Researcher: How does an antibody hold a site where exposed strand backbone, greasy side chains and acidic residues lie side by side? The target is the putative sporulation protein YqfC from Eubacteriales, and the binder is an Fv, numbered sequentially along each chain.

Target sequence: MNVPGDVLYGDVLVRLSGNREAIIENYKGILLYTPEEIAVACKKFTLRFCGEHMHIQYFSGSDMKVIGTIETITYVSNGDLCF

Starting design: VH: QVQLVQSGAEVKETGESLNISCKVSGNSYTYYYISWVRQMPGNGLEWMGRIDPDDSGTNYRPSFQGHVTISADKSTSTAYLQWRSLKASDTAMYYCARDAIAIFGGGIDYISPYIWGQGTMVTVSS VL: EIVMTQSPLTLPVTPGAPASISCRSSQSLLNDFGLNLLDWYLQKPGQSPQLLIYLASNRLSGVPDRFSGSGSGTDFTLKISRVEAEDVGVYYCMQSLELDDFGQGTRLEIK

Here is the predicted structure of the unmutated complex.
């Protein structure tokens, strides 16, 4: 099993299954959680998921799974969320 | 799209009971809280309290504790704000809101009104 | 209870000009995770309030980029870089560290 760079440096890892599922690893926290917007704090930026009927199926330590209809994923800095 | 639809305007007299409702629609399976916010005529916003519809746990602003009851019916996705005996000072616009949350230390660390209902005007005359 | 004090209470602005609204809290709104639990809302005439900025500086999806929030601890600012007619209404800050407390509101007017 390979150890990706995110384990060594704390980089966030996102794995997508189509537009219906995302698995996020090595995140710091969830800044906003609504069905239309999930903002995930990471070490160097915020990942912003926008879509419809989104929810977090599970989260633990540094892992979580988002399911729903994911329309956009944006890298955001300084806490400024795109629209 | 999640929407909150509140019951219609009420005209009541001092001493009457009242139950106003807030229905959440839009097929949400996401964990959420519902807040109630009062706006007296010509005045600003006052947060009254919130409820977790899953376990009926409530938090009230102390000044509203014992004066109103916040409740929810999970099976109908409806929250309620109730008075046993209205006062003239209860005349106000009442909003419900679905709260946004943040999770940072393994639990919910931030809860803030996000999606708002249209408001229910309550007029209480003596 | 955390006292939230806004200034000015009424803010007349020429269209296209910048606007700045101050919010001060009676105690720090910074939590143990470094988050400032301060939000900004707009209530347009005849409408329900709407969330603009969460956690001091994060603009909600759909809010124009002319809106920005800043500040930390006890002093916070909402800025509008170029005021438009649709920005008219009452702006509220709100703390969410201990329950919720709104500021008294700032009424933005076009002059």

Modeller: In general, backbone needs hydrogen-bond partners, hydrocarbon needs cover, and charges need water or polar neighbours. All the structures and binding changes here are computed predictions, with no measurement to confirm them.

Researcher: The first candidate has isoleucine in place of heavy-chain Tyr31, leucine in place of heavy-chain Ile101, tyrosine in place of light-chain Phe33 and arginine in place of light-chain Asn58. How does it fare?

Modeller: It is predicted to bind better and becomes the working design. Three previously idle positions reach the target. Heavy-chain Ile31 rests against target Phe59, light-chain Tyr33 grazes target Leu81, and light-chain Arg58 lies against target Leu31 while hydrogen-bonding to the Asn78 backbone. Light-chain Leu35 also meets target Leu81. Heavy-chain Leu101 keeps the packing and backbone pairing with target Tyr33. Broader coverage probably helps, though no single substitution can be credited.

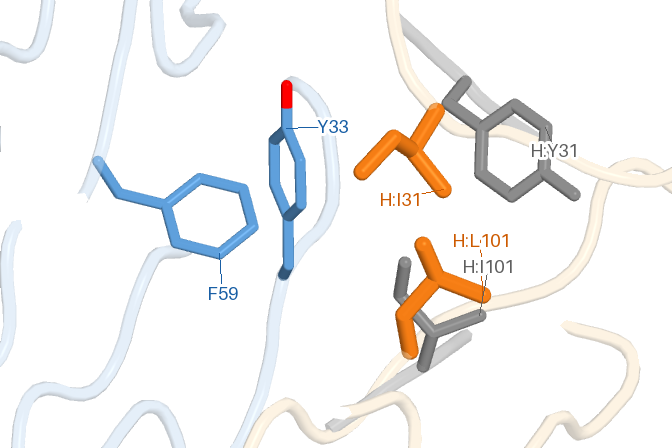
Heavy-chain Leu101 and Ile31 with target Tyr33 and Phe59, showing old side chains in gray, new ones in orange and target residues in blue. Throughout, dashed lines are the polar contacts of just the one model drawn; some don't hold up in repeat predictions, and the text doesn't count them.

Researcher: What about aspartate in place of heavy-chain Gly105 and asparagine in place of light-chain Leu35?

Modeller: That ranks far lower, with no reliable bound arrangement. Gly105 has no steady contact, whereas Leu35 covers target Leu81. A polar amide may suit that greasy neighbour poorly, but this pair doesn't separate the effects.

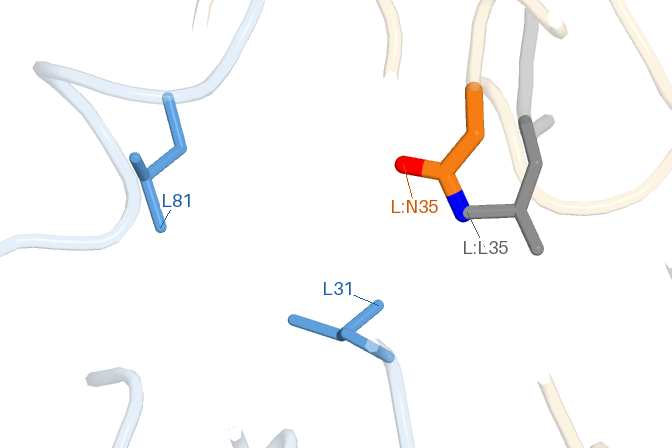
Asparagine in place of light-chain Leu35, with target Leu31 and Leu81.

Researcher: And isoleucine in place of heavy-chain Thr30, asparagine in place of heavy-chain Ile115 and tryptophan in place of light-chain Tyr54?

Modeller: Predicted affinity falls steeply, and the complex becomes uncertain. In the working design, Thr30 meets target His55, Ile115 meets target Pro35, and Tyr54 covers target Leu31 and Leu32. Lost hydrophobic contact or crowding by the larger ring could be responsible.

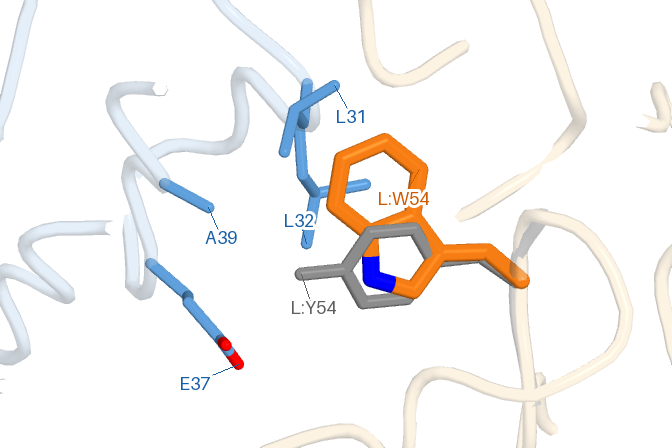
Tryptophan in place of light-chain Tyr54, overlaid on the earlier pose, with target Leu31, Leu32, Glu37 and Ala39.

Researcher: Suppose we have phenylalanine in place of both heavy-chain Ile103 and light-chain Tyr54, with lysine in place of light-chain Leu60?

Modeller: It scores far below the working design and cannot be placed confidently. Ile103 pairs backbones with target Ile30 and fits against Ile30 and Phe59, where a rigid ring may be too bulky. The light-chain substitutions, both beside target Leu32, could also contribute.

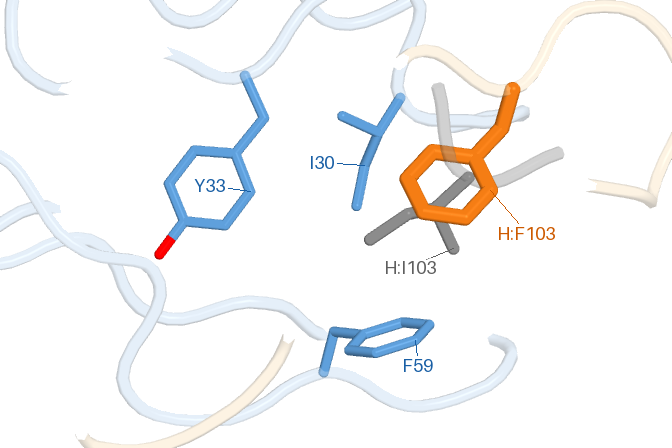
Phenylalanine in place of heavy-chain Ile103, with target Ile30, Tyr33 and Phe59.

Researcher: In the heavy chain, what about aspartate in place of Ser28, serine in place of Tyr29 and glycine in place of Asp54?

Modeller: Predicted affinity rises, and all three carry forward. None of the old residues holds a steady contact. Now Asp28 sits against target His55 and Ser29 hydrogen-bonds to target Tyr33, while Gly54 stays unengaged. Short polar side chains plausibly suit this polar rim.

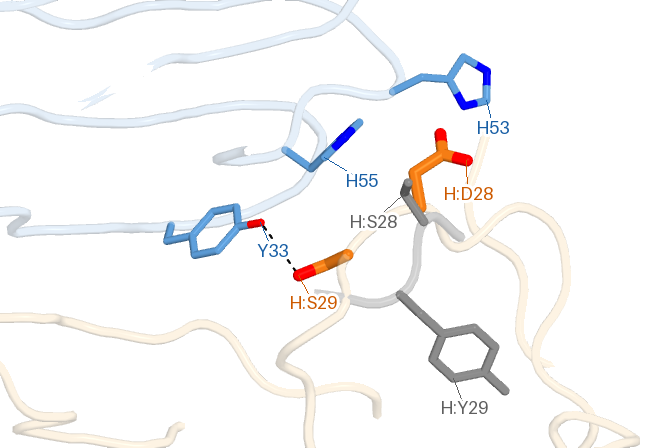
New heavy-chain Ser29 and Asp28, with target Tyr33, His53 and His55.

Researcher: What does aspartate in place of heavy-chain Tyr114 do?

Modeller: It is predicted to be very harmful, leaving no dependable pose. The tyrosine leans on target Thr34 and hydrogen-bonds to Glu36. Aspartate probably lacks the reach for those contacts, and it brings negative charge near the target's carboxylate.

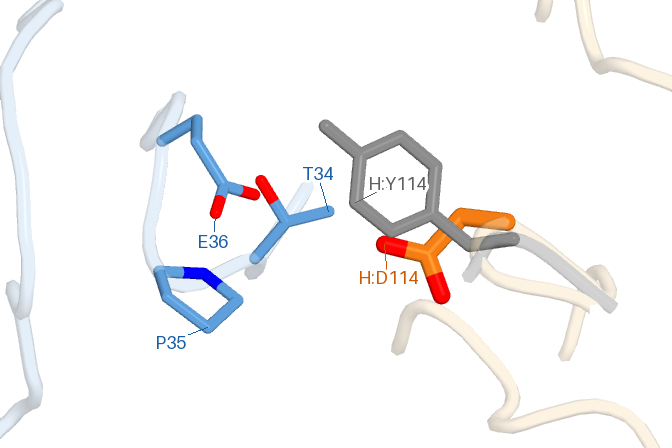
Aspartate in place of heavy-chain Tyr114, with target Thr34, Pro35 and Glu36.

Researcher: And proline in place of light-chain Arg58?

Modeller: That is predicted to bind worse. Proline, short and unable to donate a hydrogen bond, loses arginine's contacts with target Leu31 and the Asn78 backbone. New packing elsewhere, against target Ala41 and Leu31, apparently doesn't compensate.

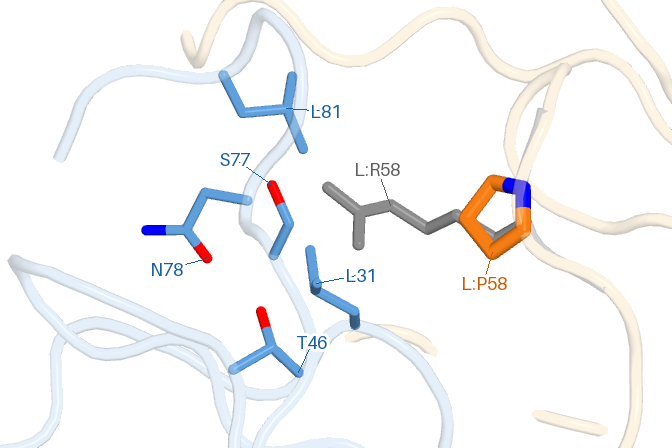
Proline in place of light-chain Arg58, with target Leu31, Thr46, Ser77, Asn78 and Leu81.

Researcher: How about threonine in place of heavy-chain Ile111?

Modeller: It ranks higher and joins the working design. Neither residue steadily touches the target, so the effect looks indirect, perhaps through loop shape. Heavy-chain Tyr110 gains a hydrogen bond to the backbone of target Leu31, and light-chain Leu35 takes over from Arg58 in covering that leucine.

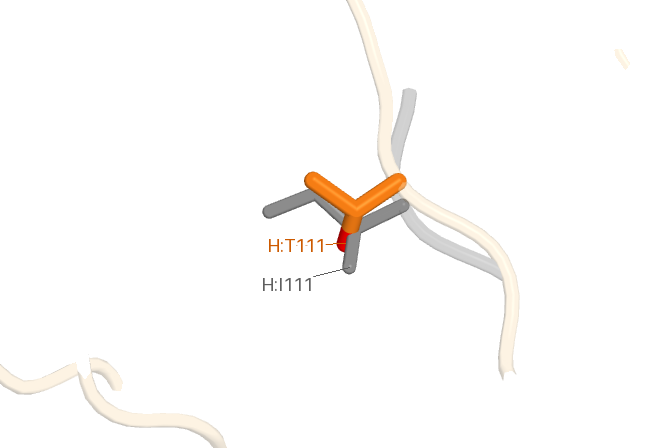
Threonine in place of heavy-chain Ile111, with no target residue close enough to draw.

Researcher: What follows from histidine in place of heavy-chain Ser29, arginine in place of heavy-chain Phe104 and methionine in place of light-chain Tyr54?

Modeller: The candidate ranks much lower, with no trustworthy complex. Phe104 normally spreads over target Lys28, Gly29, Leu31 and Phe83, a surface that probably suits a neutral ring better than a cation. Ser29's bond to target Tyr33 and Tyr54's contact with target Leu32 are also at stake.

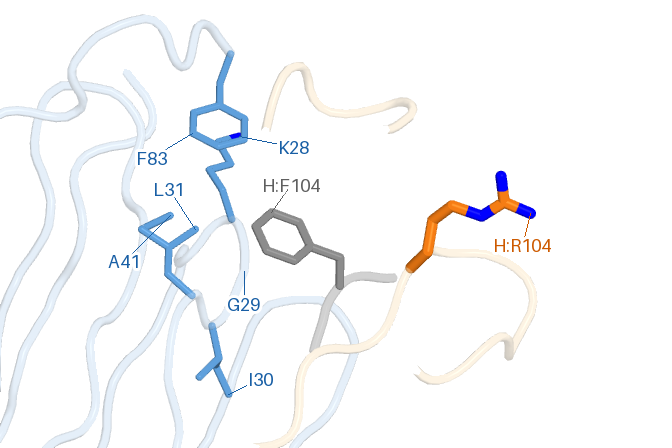
Arginine in place of heavy-chain Phe104, overlaid on the earlier pose, with target Lys28, Gly29, Leu31 and Phe83.

Researcher: Consider phenylalanine in place of Arg98, glycine in place of Asp99 and leucine in place of Phe104, all heavy-chain, plus tyrosine in place of light-chain Leu55.

Modeller: Predicted affinity falls sharply, and the binding geometry is unresolved. Besides removing Phe104's flat ring, this alters Arg98 against target Pro35, Leu55 against target Leu31, and Asp99, which skims target Tyr33. Glycine might also loosen the loop, so the cause remains open.

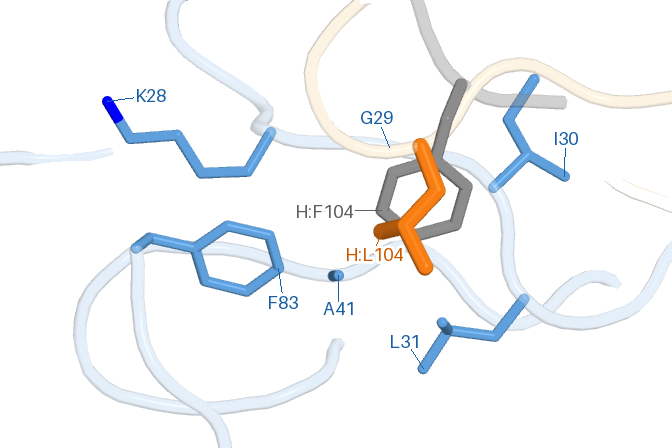
Leucine in place of heavy-chain Phe104, with target Lys28, Gly29, Leu31 and Phe83.

Researcher: And glycine in place of light-chain Ser61?

Modeller: It is predicted to be harmless but no improvement, so serine stays. The backbone hydrogen bond to target Glu37 survives, which probably explains why the side chain matters little. Heavy-chain Ile31 gains contact with target Tyr33 without evident benefit.

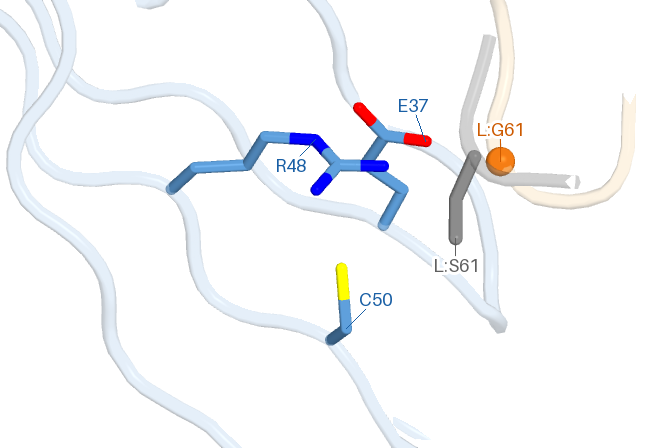
Glycine in place of light-chain Ser61, with target Glu37, Arg48 and Cys50.

Researcher: What about aspartate in place of heavy-chain Ser29 and arginine in place of heavy-chain Tyr110?

Modeller: The pair ranks about level and isn't kept. Asp29 preserves the hydrogen bond to target Tyr33 and adds contact with His55, while Arg110 still bonds to target Leu31's backbone. Both positions seem to accept other side chains that supply the same bonds.

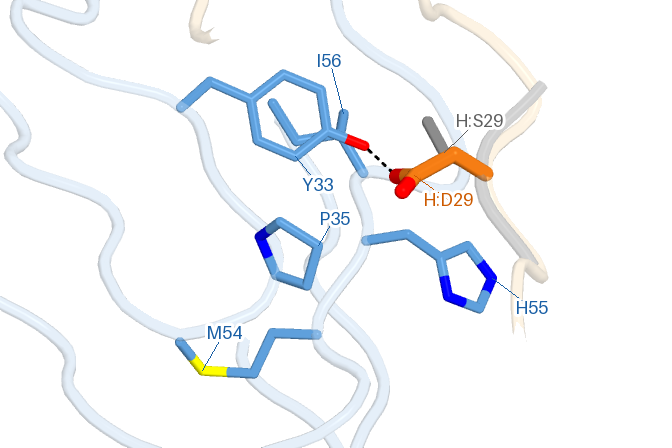
Aspartate in place of heavy-chain Ser29, with target Tyr33, Pro35 and His55.

Researcher: Staying in the heavy chain, take valine in place of Ile103, leucine in place of Gly106 and histidine in place of Tyr114.

Modeller: That scores below the working design. Val103 retains the contacts with target Ile30 and Phe59, and His114 those with target Thr34 and Glu36. Leu106 loses only glycine's faint touch on target Phe59. The contacts don't explain the decline well.

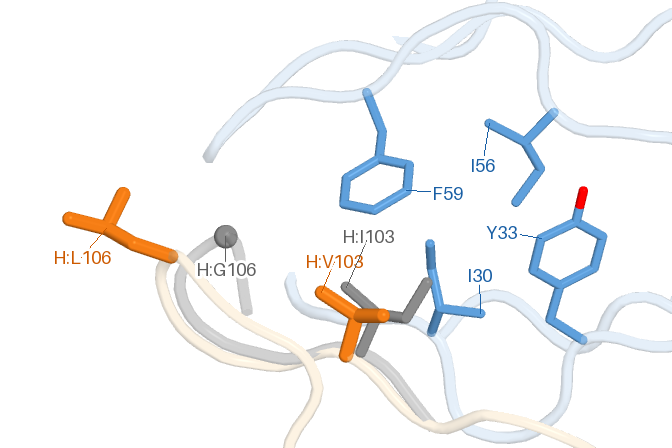
New heavy-chain Val103 and Leu106, with target Ile30, Tyr33, Ile56 and Phe59.

Researcher: How do tryptophan in place of heavy-chain Phe104 and phenylalanine in place of heavy-chain Tyr114 compare?

Modeller: This candidate is predicted to bind far worse, and no convincing pose emerges. Tryptophan may overfill the space by target Gly29 and Leu31, while Phe114 lacks a hydroxyl to offer target Glu36. Either could matter, even though both positions stay aromatic.

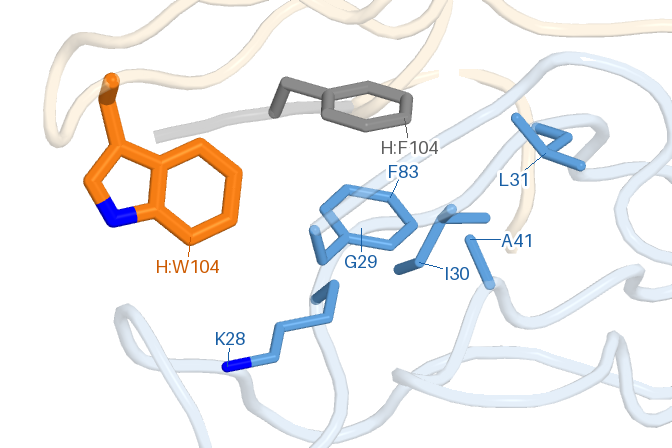
Tryptophan in place of heavy-chain Phe104, overlaid on the earlier pose, with target Lys28, Gly29, Leu31 and Phe83.

Researcher: What of phenylalanine in place of heavy-chain Tyr33, methionine in place of heavy-chain Pro53 and histidine in place of light-chain Arg58?

Modeller: Together they rank far lower. His58 loses the bond to target Asn78's backbone and only brushes Leu31 and Leu81, suggesting, as proline does, that arginine's reach matters. Neither heavy-chain position has steady contact before or after, and new bonds form to target Glu37 and Arg48, so the size of the drop is unexplained.

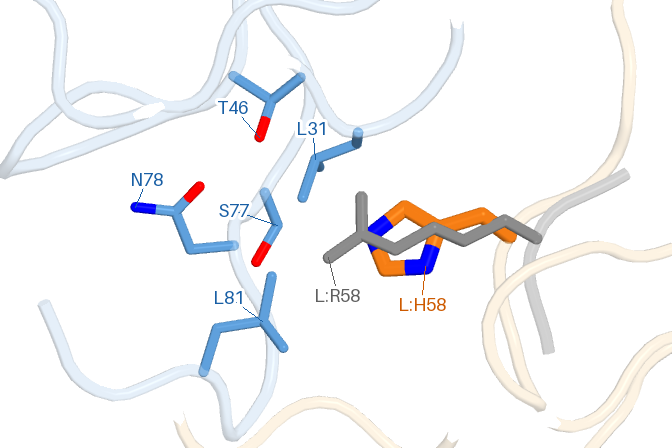
Histidine in place of light-chain Arg58, with target Leu31, Asn78 and Leu81.

Researcher: And aspartate in place of heavy-chain Gly105, now with isoleucine in place of light-chain Leu60?

Modeller: This scores above the working design, and both are kept. Leu60 only grazes target Leu32 and Glu37, whereas Ile60, branched nearer its backbone, settles against Leu32. Asp105, like glycine, has no steady contact. Elsewhere, light-chain Tyr33 pairs backbones with target Cys82 and lies against Phe83. Heavy-chain Ile31 gains target Tyr33, while heavy-chain Val2 leaves target Pro35. The benefit may therefore be partly indirect.

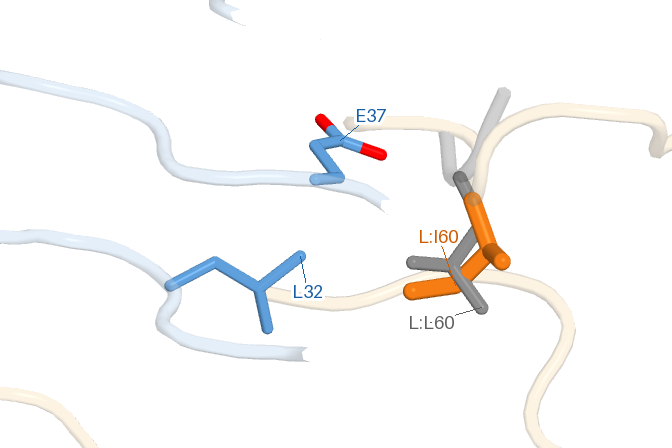
Isoleucine in place of light-chain Leu60, with target Leu32 and Glu37.

Researcher: In the light chain, what about alanine in place of Leu37 and leucine in place of Ile60?

Modeller: Predicted affinity holds roughly steady, and the working design stands. Position 37 has no steady contact either way. Leu60 loosens against target Leu32, and light-chain Tyr54 trades its bond to target Glu37 for contact with Leu31. Isoleucine thus seems dispensable, at least alongside Ala37.

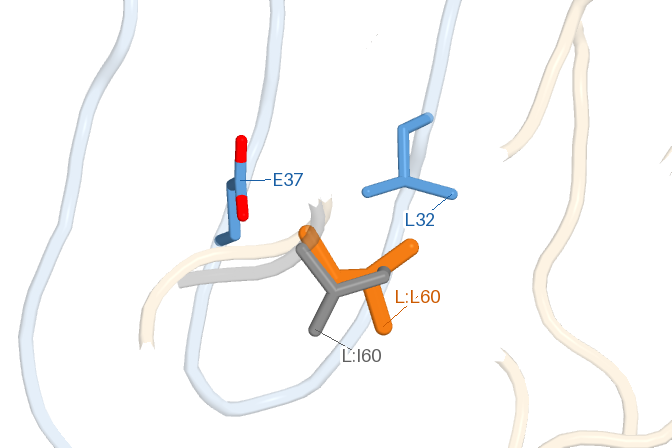
Leucine in place of light-chain Ile60, with target Leu32 and Glu37.

Researcher: And leucine in place of light-chain Ile60 together with asparagine in place of light-chain Leu35?

Modeller: That combination is predicted to be harmful. Leu35 covers target Leu31 and Leu81, but Asn35 scarcely reaches Leu31. Leu60 loosens again, and light-chain Tyr33 loses target Cys82 and Phe83. Both candidates containing Asn35 rank lower, while their partner substitutions are tolerated elsewhere, which suggests this position needs a hydrophobic side chain.

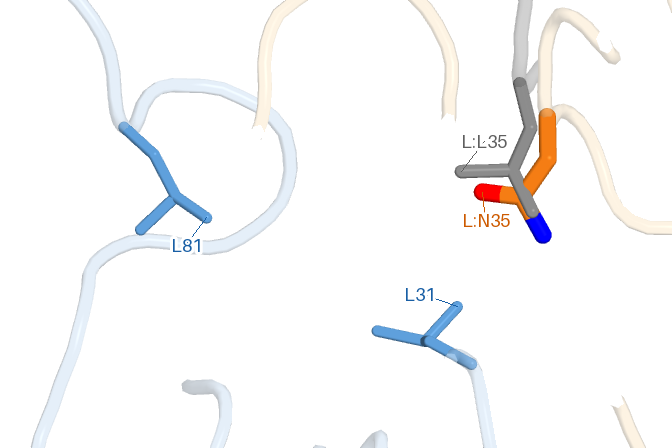
Asparagine in place of light-chain Leu35, with target Leu31 and Leu81.

Researcher: Which design comes out best overall?

Modeller: The one with heavy-chain Asp28, Ser29, Ile31, Gly54, Leu101, Asp105 and Thr111, plus light-chain Tyr33, Arg58 and Ile60. It ranks far higher than the start, with a confidently predicted interface.

Final sequence: VH: QVQLVQSGAEVKETGESLNISCKVSGNDSTIYYISWVRQMPGNGLEWMGRIDPGDSGTNYRPSFQGHVTISADKSTSTAYLQWRSLKASDTAMYYCARDALAIFDGGIDYTSPYIWGQGTMVTVSS VL: EIVMTQSPLTLPVTPGAPASISCRSSQSLLNDYGLNLLDWYLQKPGQSPQLLIYLASRRISGVPDRFSGSGSGTDFTLKISRVEAEDVGVYYCMQSLELDDFGQGTRLEIK

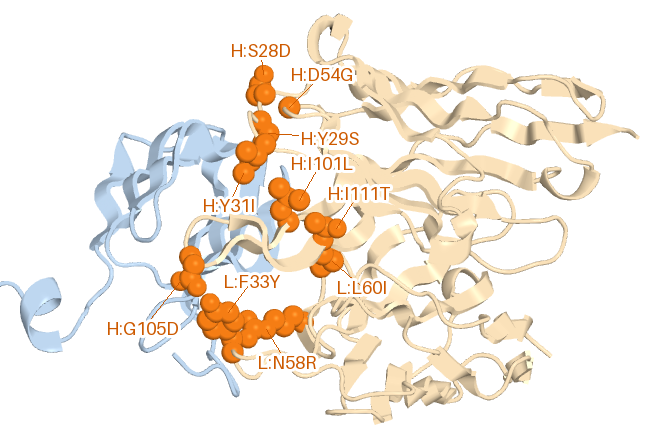
The whole final complex, with the target pale blue, the binder pale orange and side chains that differ from the start as orange spheres.

Researcher: So what does this target want from a binder?

Modeller: The predictions favor a heavy-chain loop that satisfies the target's strand backbone, with positions 101 and 103 pairing with target Tyr33 and Ile30, and position 110 bonding to target Leu31. Around it they favor fitted hydrophobic cover: heavy-chain Ile31 and Ile103 on target Phe59, heavy-chain Phe104 on target Leu31 and Phe83, and light-chain Leu35, Tyr54 and Leu55 over target Leu31, Leu32 and Leu81.

At the edges they favor hydrogen-bond donors with reach, namely heavy-chain Tyr114 for target Glu36 and light-chain Arg58 for target Asn78. Heavy-chain positions 29 and 110 and light-chain position 61 appear tolerant when their bonds survive.

The clearest things to avoid are aspartate at heavy-chain 114 and proline at light-chain 58. Less certainly, because those substitutions come in groups, the predictions disfavor a polar residue at light-chain 35 and replacing heavy-chain Ile103, heavy-chain Phe104 or light-chain Tyr54.